# Reading the interface of a minibinder and a metal-sensitive regulator

The target is a metal-sensitive transcriptional regulator from a Chloroflexota bacterium.

Target sequence: MLPEASGLPAEAREDLIRRLRKIEGQTQGIQRMLADGRACREVLNQLASVRAATHRVSLELMKHYALACLQDPHCMESEQDLADLIDMLLRLPT

Starting minibinder, 67 residues: MTPETREFMFALLFFGLDLRIMGASPEEAGRHVQRMLNMFDNGVPLDDVKRTMEETKARTNARIKAQ

Structure prediction before any mutation:
């Protein structure tokens, strides 16, 4: 089980928020493309870009939590908990 | 869990995350993760496994950047 977001260092939190702000701008751009009647394929390509950016945020979030967990001897004490987390990161959809 | 096993499991976790962050597919990252797990289970010293992890990340990054 992943630790709560409140345990995230400020620098890591700021990095993730910055990435999310970029995604917000991308989604606002897609709204304009739809209003302008842009071709379906063009909009789908931009949605794929948003999906990729969101996926990257997920991986970075997991990495920051894993770093915090490493420093806490009570975090993920069981071999199975660590194995489960490894399986989850490898199965995250693109 | 022993301290060595904990150290290995965290190294393996970061290794898998780094591969995925570089852009490796779930399948490719999984193959590399499994290979490192097999090395550790077969008694390869942890420092040697970690060195192989770093070499694997470097090769994977170079391949992806060349695309």
């Amino acid at each position: 089980m992943l630790p709560e977001a409140s345990g995230l260092p400020a620098e890591a939190r700021e990095d993730l928020i910055r990435r999310l702000r970029k995604i917000e701008g991308q989604t606002q751009g897609i709204q304009r493309m739809l209003a302008d009647g842009r071709a379906c394929r063009e909009v789908l390509n931009q949605l794929a870009s948003v999906r990729a950016a969101t996926h990257r945020v997920s991986l970075e979030l997991m990495k920051h939590y894993a770093l915090a967990c490493l420093q806490d001897p009570h975090c993920m004490e069981s071999e199975q908990d660590l194995a489960d987390l490894i399986d989850m990161l490898l199965r995250l959809p693109t | 869990m022993t301290p060595e096993t904990r150290e290995f499991m965290f190294a393996l976790l970061f290794f898998g995350l780094d591969l995925r962050i570089m852009g490796a597919s779930p399948e490719e990252a999984g193959r590399h993760v499994q290979r490192m797990l097999n090395m550790f289970d077969n008694g390869v010293p942890l420092d040697d496994v970690k060195r192989t992890m770093e070499e694997t990340k470097a090769r994977t990054n170079a391949r992806i950047k060349a695309q």

Every structure described here is a computed model of target and binder together, and every outcome is a prediction rather than a measurement.

## The binder's first helix

Would mutating the binder's leucine 13 to methionine be a gain or a loss for binding? A predicted loss against the starting design. Leu13, in the first helix, rests against the target's Ala66, Leu85, Ile86 and Leu89, and methionine reaches the same residues. The contacts therefore do not explain the result, though the more flexible methionine may cost more to hold in place.

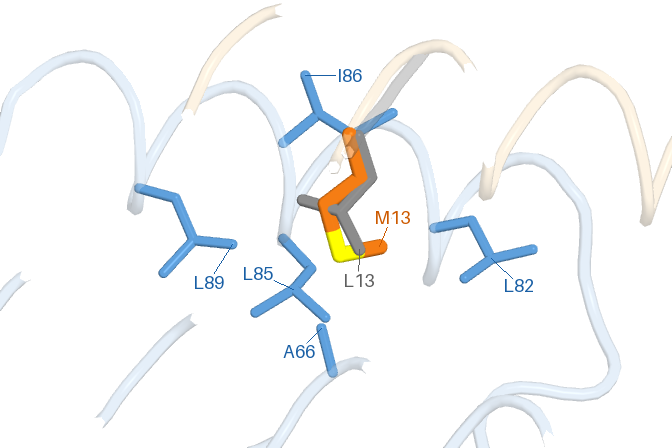
Binder leucine 13 to methionine, with the old side chain in gray, the new one in orange, and target Ala66, Leu82, Leu85, Ile86 and Leu89 in blue. Only one of the repeated predictions is pictured each time, with dashes for its possible hydrogen bonds; the discussion ignores those that don't recur across predictions.

Were the binder to carry leucine 17 to serine, how would it fare? Likely worse than the starting design. One helical turn beyond Leu13, Leu17 lies against the target's Met62, Lys63 and Leu89. Serine loses Met62, and a small polar side chain is probably a poor cover for this largely nonpolar patch.

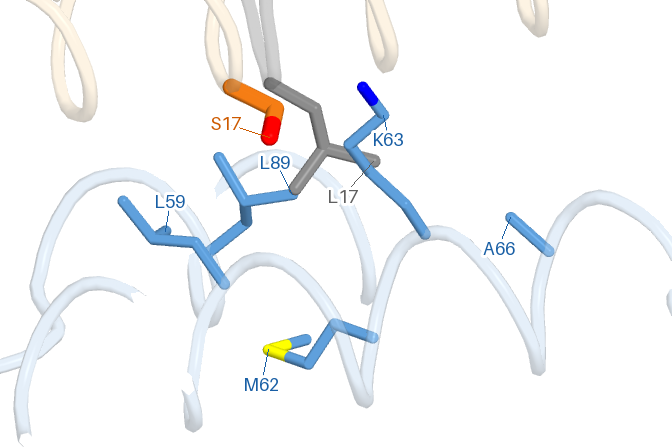
Binder leucine 17 to serine, beside target Leu59, Met62, Lys63, Ala66 and Leu89.

Is leucine 13 to valine, together with glycine 30 to tyrosine, bad news for the binder? Yes, predicted binding suffers. The shorter valine keeps the target's Leu85 and Ile86 but falls short of Ala66 and Leu89. In the binder's second helix, Tyr30 settles against target Leu90, which glycine only grazed. Thinner packing at position 13 is a plausible cause, but the two effects cannot be separated.

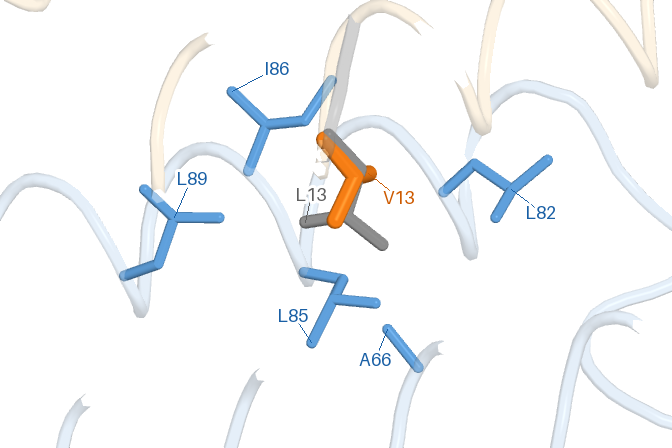
Binder leucine 13 to valine, beside target Ala66, Leu82, Leu85, Ile86 and Leu89.

Does the binder gain or lose from phenylalanine 10 to isoleucine? It is predicted to lose. The Phe10 ring spans the target's Cys69, Leu70 and Leu82, whereas isoleucine holds only Leu70. Nearby, binder Thr5 leaves target Glu79, and binder Arg6 gives up hydrogen bonds to the backbone of target Asp72 and Met76. Being hydrophobic seems insufficient here without the ring's reach.

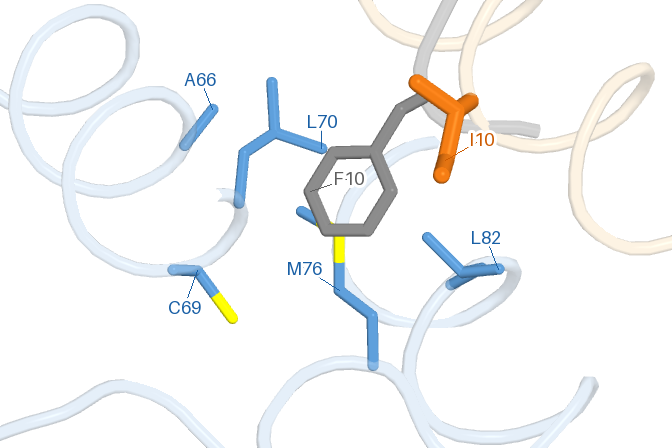
Binder phenylalanine 10 to isoleucine, beside target Ala66, Cys69, Leu70, Met76 and Leu82.

How would a binder with arginine 6 to tryptophan compare with the starting design? It would likely be far worse. Arg6 donates hydrogen bonds to the backbone of Asp72, Cys75 and Met76 in a target loop. Arginine's tip can address several carbonyl oxygens at once, which tryptophan cannot. That may explain the drop, but the variant cannot be placed reliably on the target, so its contacts are unknown.

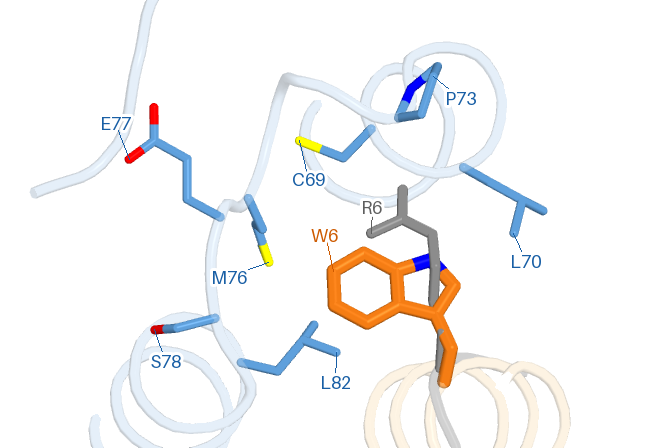
Binder arginine 6 to tryptophan, near target Cys69, Leu70, Pro73, Met76, Glu77, Ser78 and Leu82.

## Around the target's Leu89 and Leu90

Would glycine 30 to serine spell trouble for the binder? No, the prediction is about the same, and the starting design stays in place. Serine, like glycine, only brushes target Leu90, so this position appears to accept a small polar group without profiting from it.

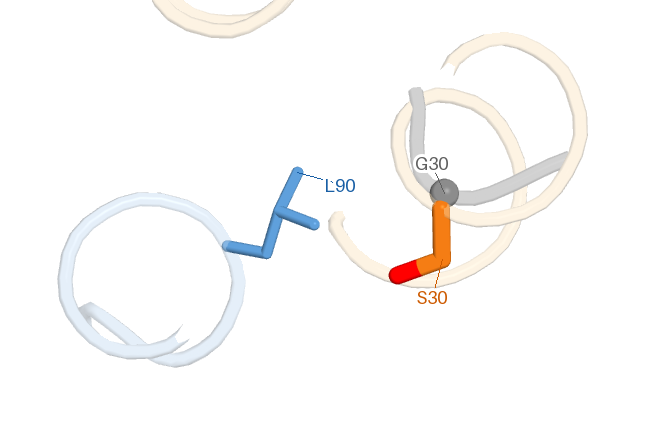
Binder glycine 30 to serine, near target Leu90.

Is mutating the binder's leucine 17 to glycine a gain or a loss? A loss in computed binding. With no side chain, the position lets go of the target's Met62 and Lys63 and scarcely reaches Leu89. Glycine also tends to loosen helices, but since serine fares poorly too, missing nonpolar bulk is the simplest shared explanation.

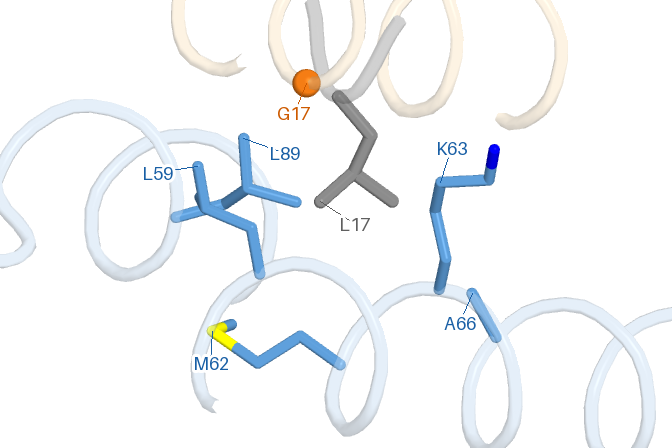
Binder leucine 17 to glycine, beside target Leu59, Met62, Lys63, Ala66 and Leu89.

If the binder carried valine 33 to leucine, how would it do? Likely better, and this variant becomes the best design so far. Both side chains lean from the second helix onto target Leu90. No new partner appears, and binder Arg6 and Arg20 even lose backbone hydrogen bonds to target Asp72 and Leu92, respectively. The contacts leave the gain unexplained, although leucine may fit more snugly and generally suits a helix better than valine.

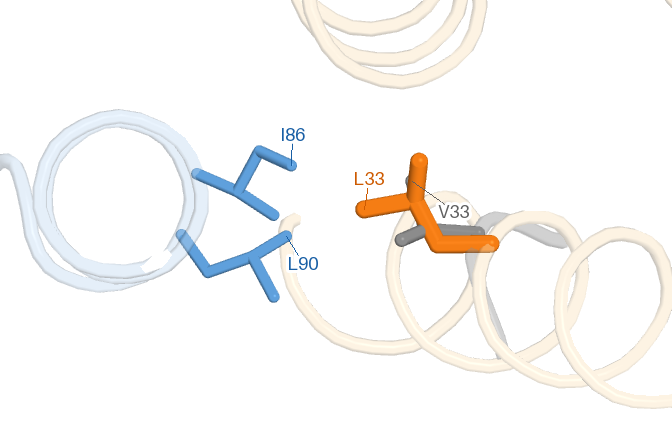
Binder valine 33 to leucine, beside target Ile86 and Leu90.

## The hydrophobic center and its rim

With Leu33 in place, is phenylalanine 10 to isoleucine bad news for the binder? Yes, binding is expected to fall below that of the best design so far. Isoleucine now touches the target's Leu70 and Leu82 but still misses Cys69, and binder Leu13 slips off target Ala66. The same outcome in two backgrounds strengthens the case for the ring.

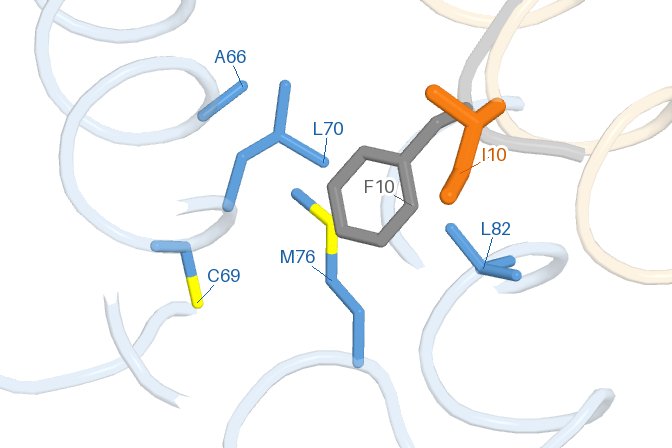
Binder phenylalanine 10 to isoleucine, among target Ala66, Cys69, Leu70, Met76 and Leu82.

Would isoleucine 21 to valine help or hurt the binder? In the models, it hurts. Near the end of the first helix, Ile21 covers the target's Arg56, Leu59 and Lys63, while valine, one carbon smaller, retains only Leu59. The salt bridge from binder Asp18 to target Lys63 also disappears. Arginine and lysine offer nonpolar stems for packing, and valine seems too short to use them.

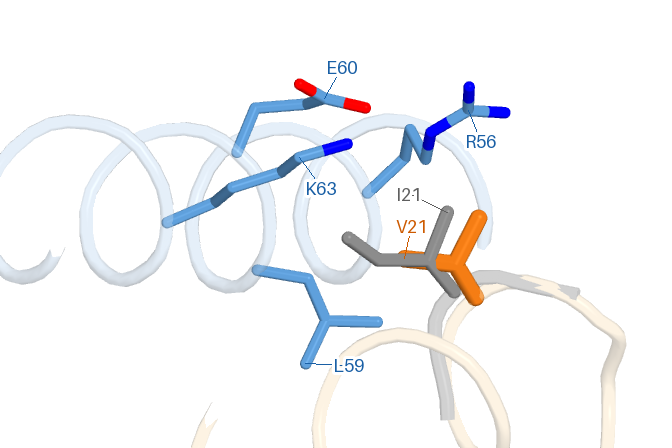
Binder isoleucine 21 to valine, beside target Arg56, Leu59, Glu60 and Lys63.

Were the binder to take both methionine 1 to histidine and alanine 29 to methionine, where would it stand? Likely far below the best design so far. Met1, just ahead of the first helix, lies along the target's Ser78, Glu79 and Leu82, and histidine keeps only Glu79. In the second helix, Met29 engages target Leu89 and Leu90, where alanine hardly reached Leu90, while binder Ile21 loses target Lys63. Either mutation could be responsible, and added contacts evidently do not guarantee a better prediction.

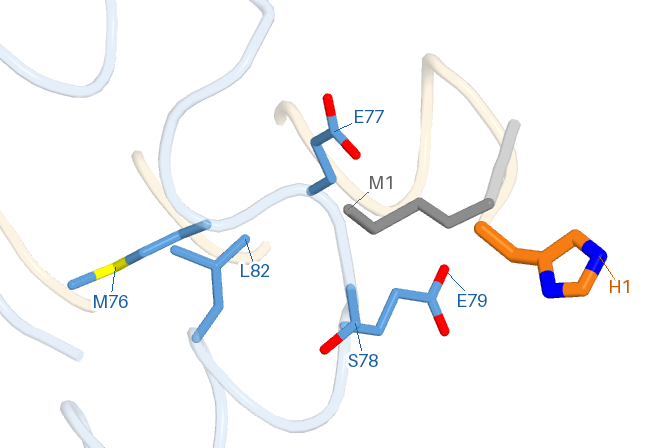
Binder methionine 1 to histidine, beside target Met76, Glu77, Ser78, Glu79 and Leu82.

Is it a setback for the binder to combine aspartate 18 to glutamine with proline 26 to serine? Yes, modeled binding weakens. Neutral Gln18 cannot keep the salt bridge to target Lys63 and finds no lasting partner, and binder Ile21 also parts from that lysine. Ser26, early in the second helix, forms a hydrogen bond to the backbone of target Leu90, which proline merely skimmed. The losses around Lys63 may outweigh that bond, though neither mutation is tested alone.

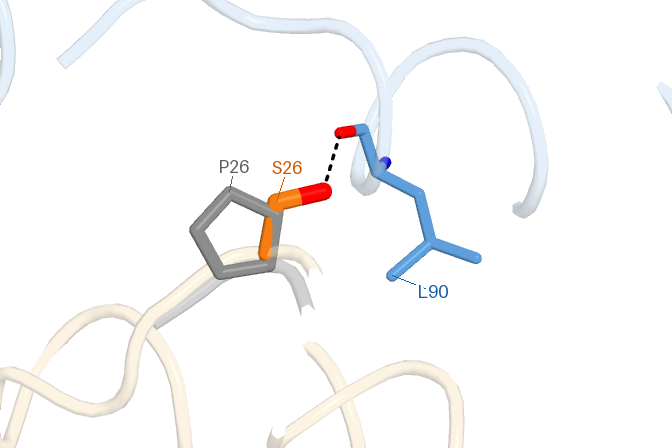
Binder proline 26 to serine, near target Leu90.

Would phenylalanine 10 to leucine plus leucine 17 to valine be a gain or a loss for the binder? A large predicted loss. Leu10 holds the target's Cys69 and Leu70 but not Leu82, and Val17 keeps target Leu89 while dropping Met62 and Lys63. Binder Ile21 also comes away from target Arg56 and Lys63. Each mutation's share is unknown, but the result fits the earlier signs that both positions need their bulk.

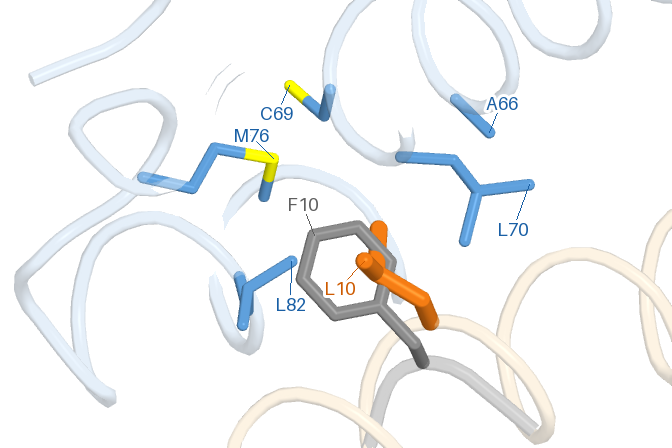
Binder phenylalanine 10 to leucine, beside target Ala66, Cys69, Leu70, Met76 and Leu82.

## From the target's edges to its Ile86 patch

How would the binder fare with isoleucine 21 to phenylalanine and leucine 37 to arginine? Likely better, and both join Leu33 in the best design so far. Phe21 keeps the target's Arg56, Leu59 and Lys63 and extends to Glu60. In the second helix, Arg37 forms a salt bridge with target Glu79, where leucine had no stable contact. Broader packing, the new charge pair or both could account for the gain. It comes even though binder Asp18 loses its bridge to target Lys63 and binder Arg20 its hydrogen bond to target His55, so neither interaction appears essential.

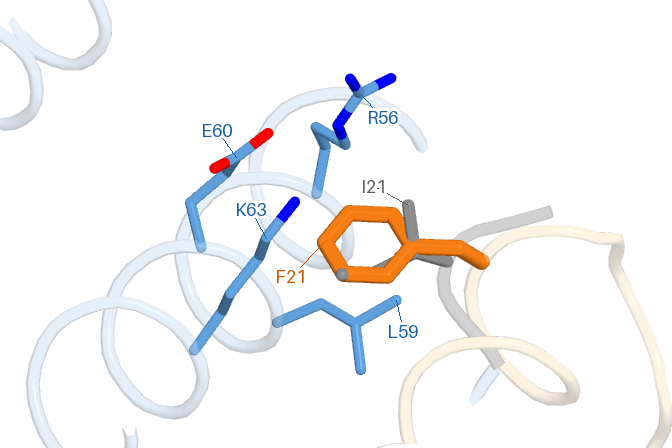
Binder isoleucine 21 to phenylalanine, beside target Arg56, Leu59, Glu60 and Lys63.

Is proline 26 to glycine bad news for this binder? No, good news: predicted binding rises, and Gly26 is carried forward. Proline makes only glancing contact with the target's Leu90, Leu92 and Thr94, and glycine with Leu90 alone. The contacts offer no clear reason, but a freer backbone might let the second helix settle more comfortably.

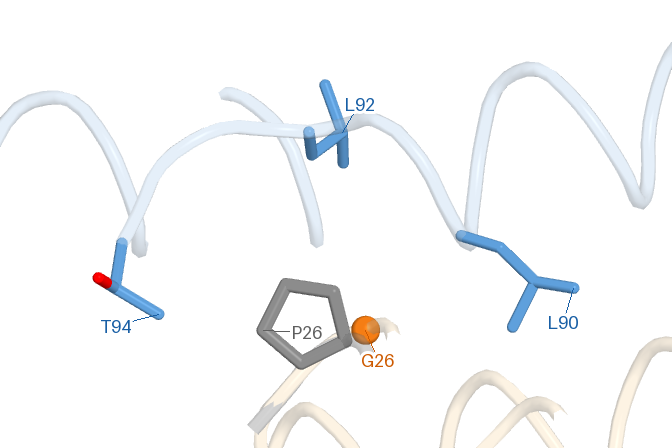
Binder proline 26 to glycine, near target Leu90, Leu92 and Thr94.

Does the binder gain or lose from phenylalanine 21 to glutamine? Neither, according to the prediction, so Phe21 stays. In the best design so far, the ring lies against the target's Leu59, Glu60 and Lys63. Glutamine keeps Leu59, gives up Lys63 and forms a hydrogen bond with Glu60. That polar contact may offset the lost packing, suggesting that reach matters more here than aromatic character.

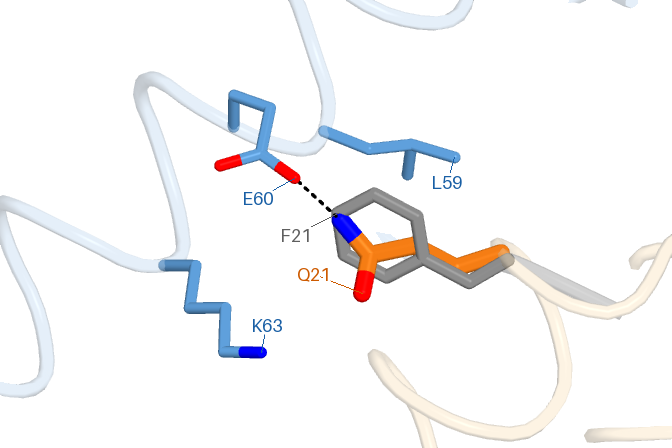
Binder phenylalanine 21 to glutamine, beside target Leu59, Glu60 and Lys63.

Were the binder to carry phenylalanine 10 to lysine along with leucine 12 to glycine, how would it compare? It would likely be worse than the best design so far. Lys10 touches the target's Leu70 and Met76 but leaves Cys69 and Leu82, and Gly12 surrenders leucine's hold on target Ile86. Binder Arg6 also loses hydrogen bonds to the backbone of target Cys69 and Asp72. A charge on a nonpolar patch, lost packing and a glycine within the helix could all contribute.

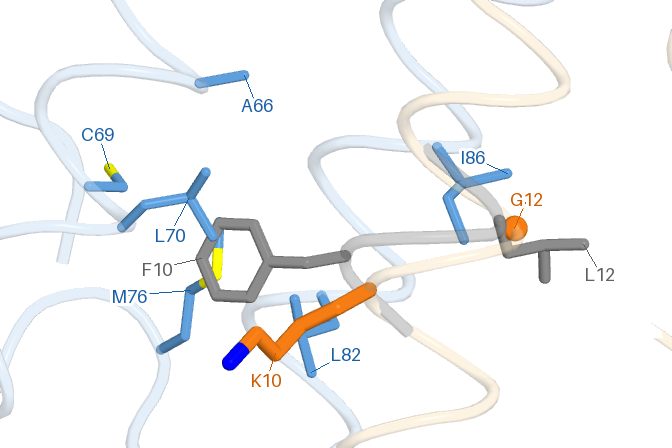
Binder phenylalanine 10 to lysine and leucine 12 to glycine, with target Ala66, Cys69, Leu70, Met76, Leu82 and Ile86.

## The whole interface

The best design overall carries valine 33 to leucine, isoleucine 21 to phenylalanine, leucine 37 to arginine and proline 26 to glycine. It is predicted to do far better than the starting design, and its interface is modeled with confidence.

Final sequence: MTPETREFMFALLFFGLDLRFMGASGEEAGRHLQRMRNMFDNGVPLDDVKRTMEETKARTNARIKAQ

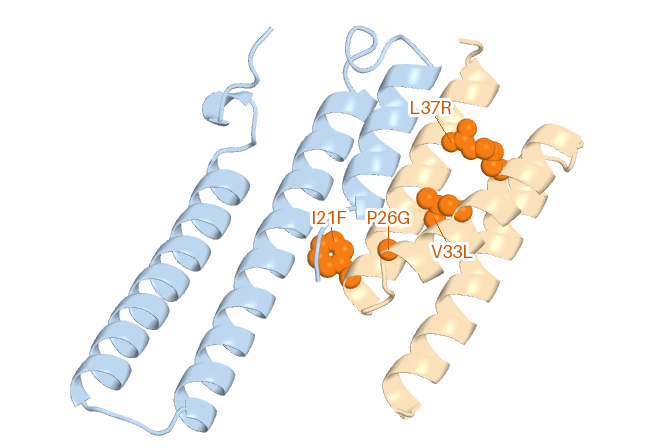
The final complex, with the target in pale blue, the binder in pale orange, and side chains that differ from the start as orange spheres.

The predictions favor a binder whose first helix presents a full nonpolar face. That means an aromatic ring at position 10 for the target's Cys69, Leu70 and Leu82, and leucines at 13 and 17 for the surface around target Ala66, Ile86 and Leu89. Binder Met1, Met9, Leu12 and Phe14 extend this face, though none is tested alone. Arginines flank it: binder Arg6 bonds to the target backbone from Cys69 to Met76, and binder Arg20, never mutated, to that of Leu89 and Leu92.

Toward the edges, the models favor a side chain at binder position 21 long enough to reach target Leu59 and Glu60, with phenylalanine and glutamine about equal. They also prefer leucine at 33 against target Leu90 and glycine over proline at 26. Arginine at 37, opposite target Glu79, is supported only in combination with Phe21. The changes to avoid, on these predictions, are shrinking binder positions 10, 17 or 21, exchanging Leu13 even for the similarly sized methionine, and trading Arg6's hydrogen bonds for a bulky ring.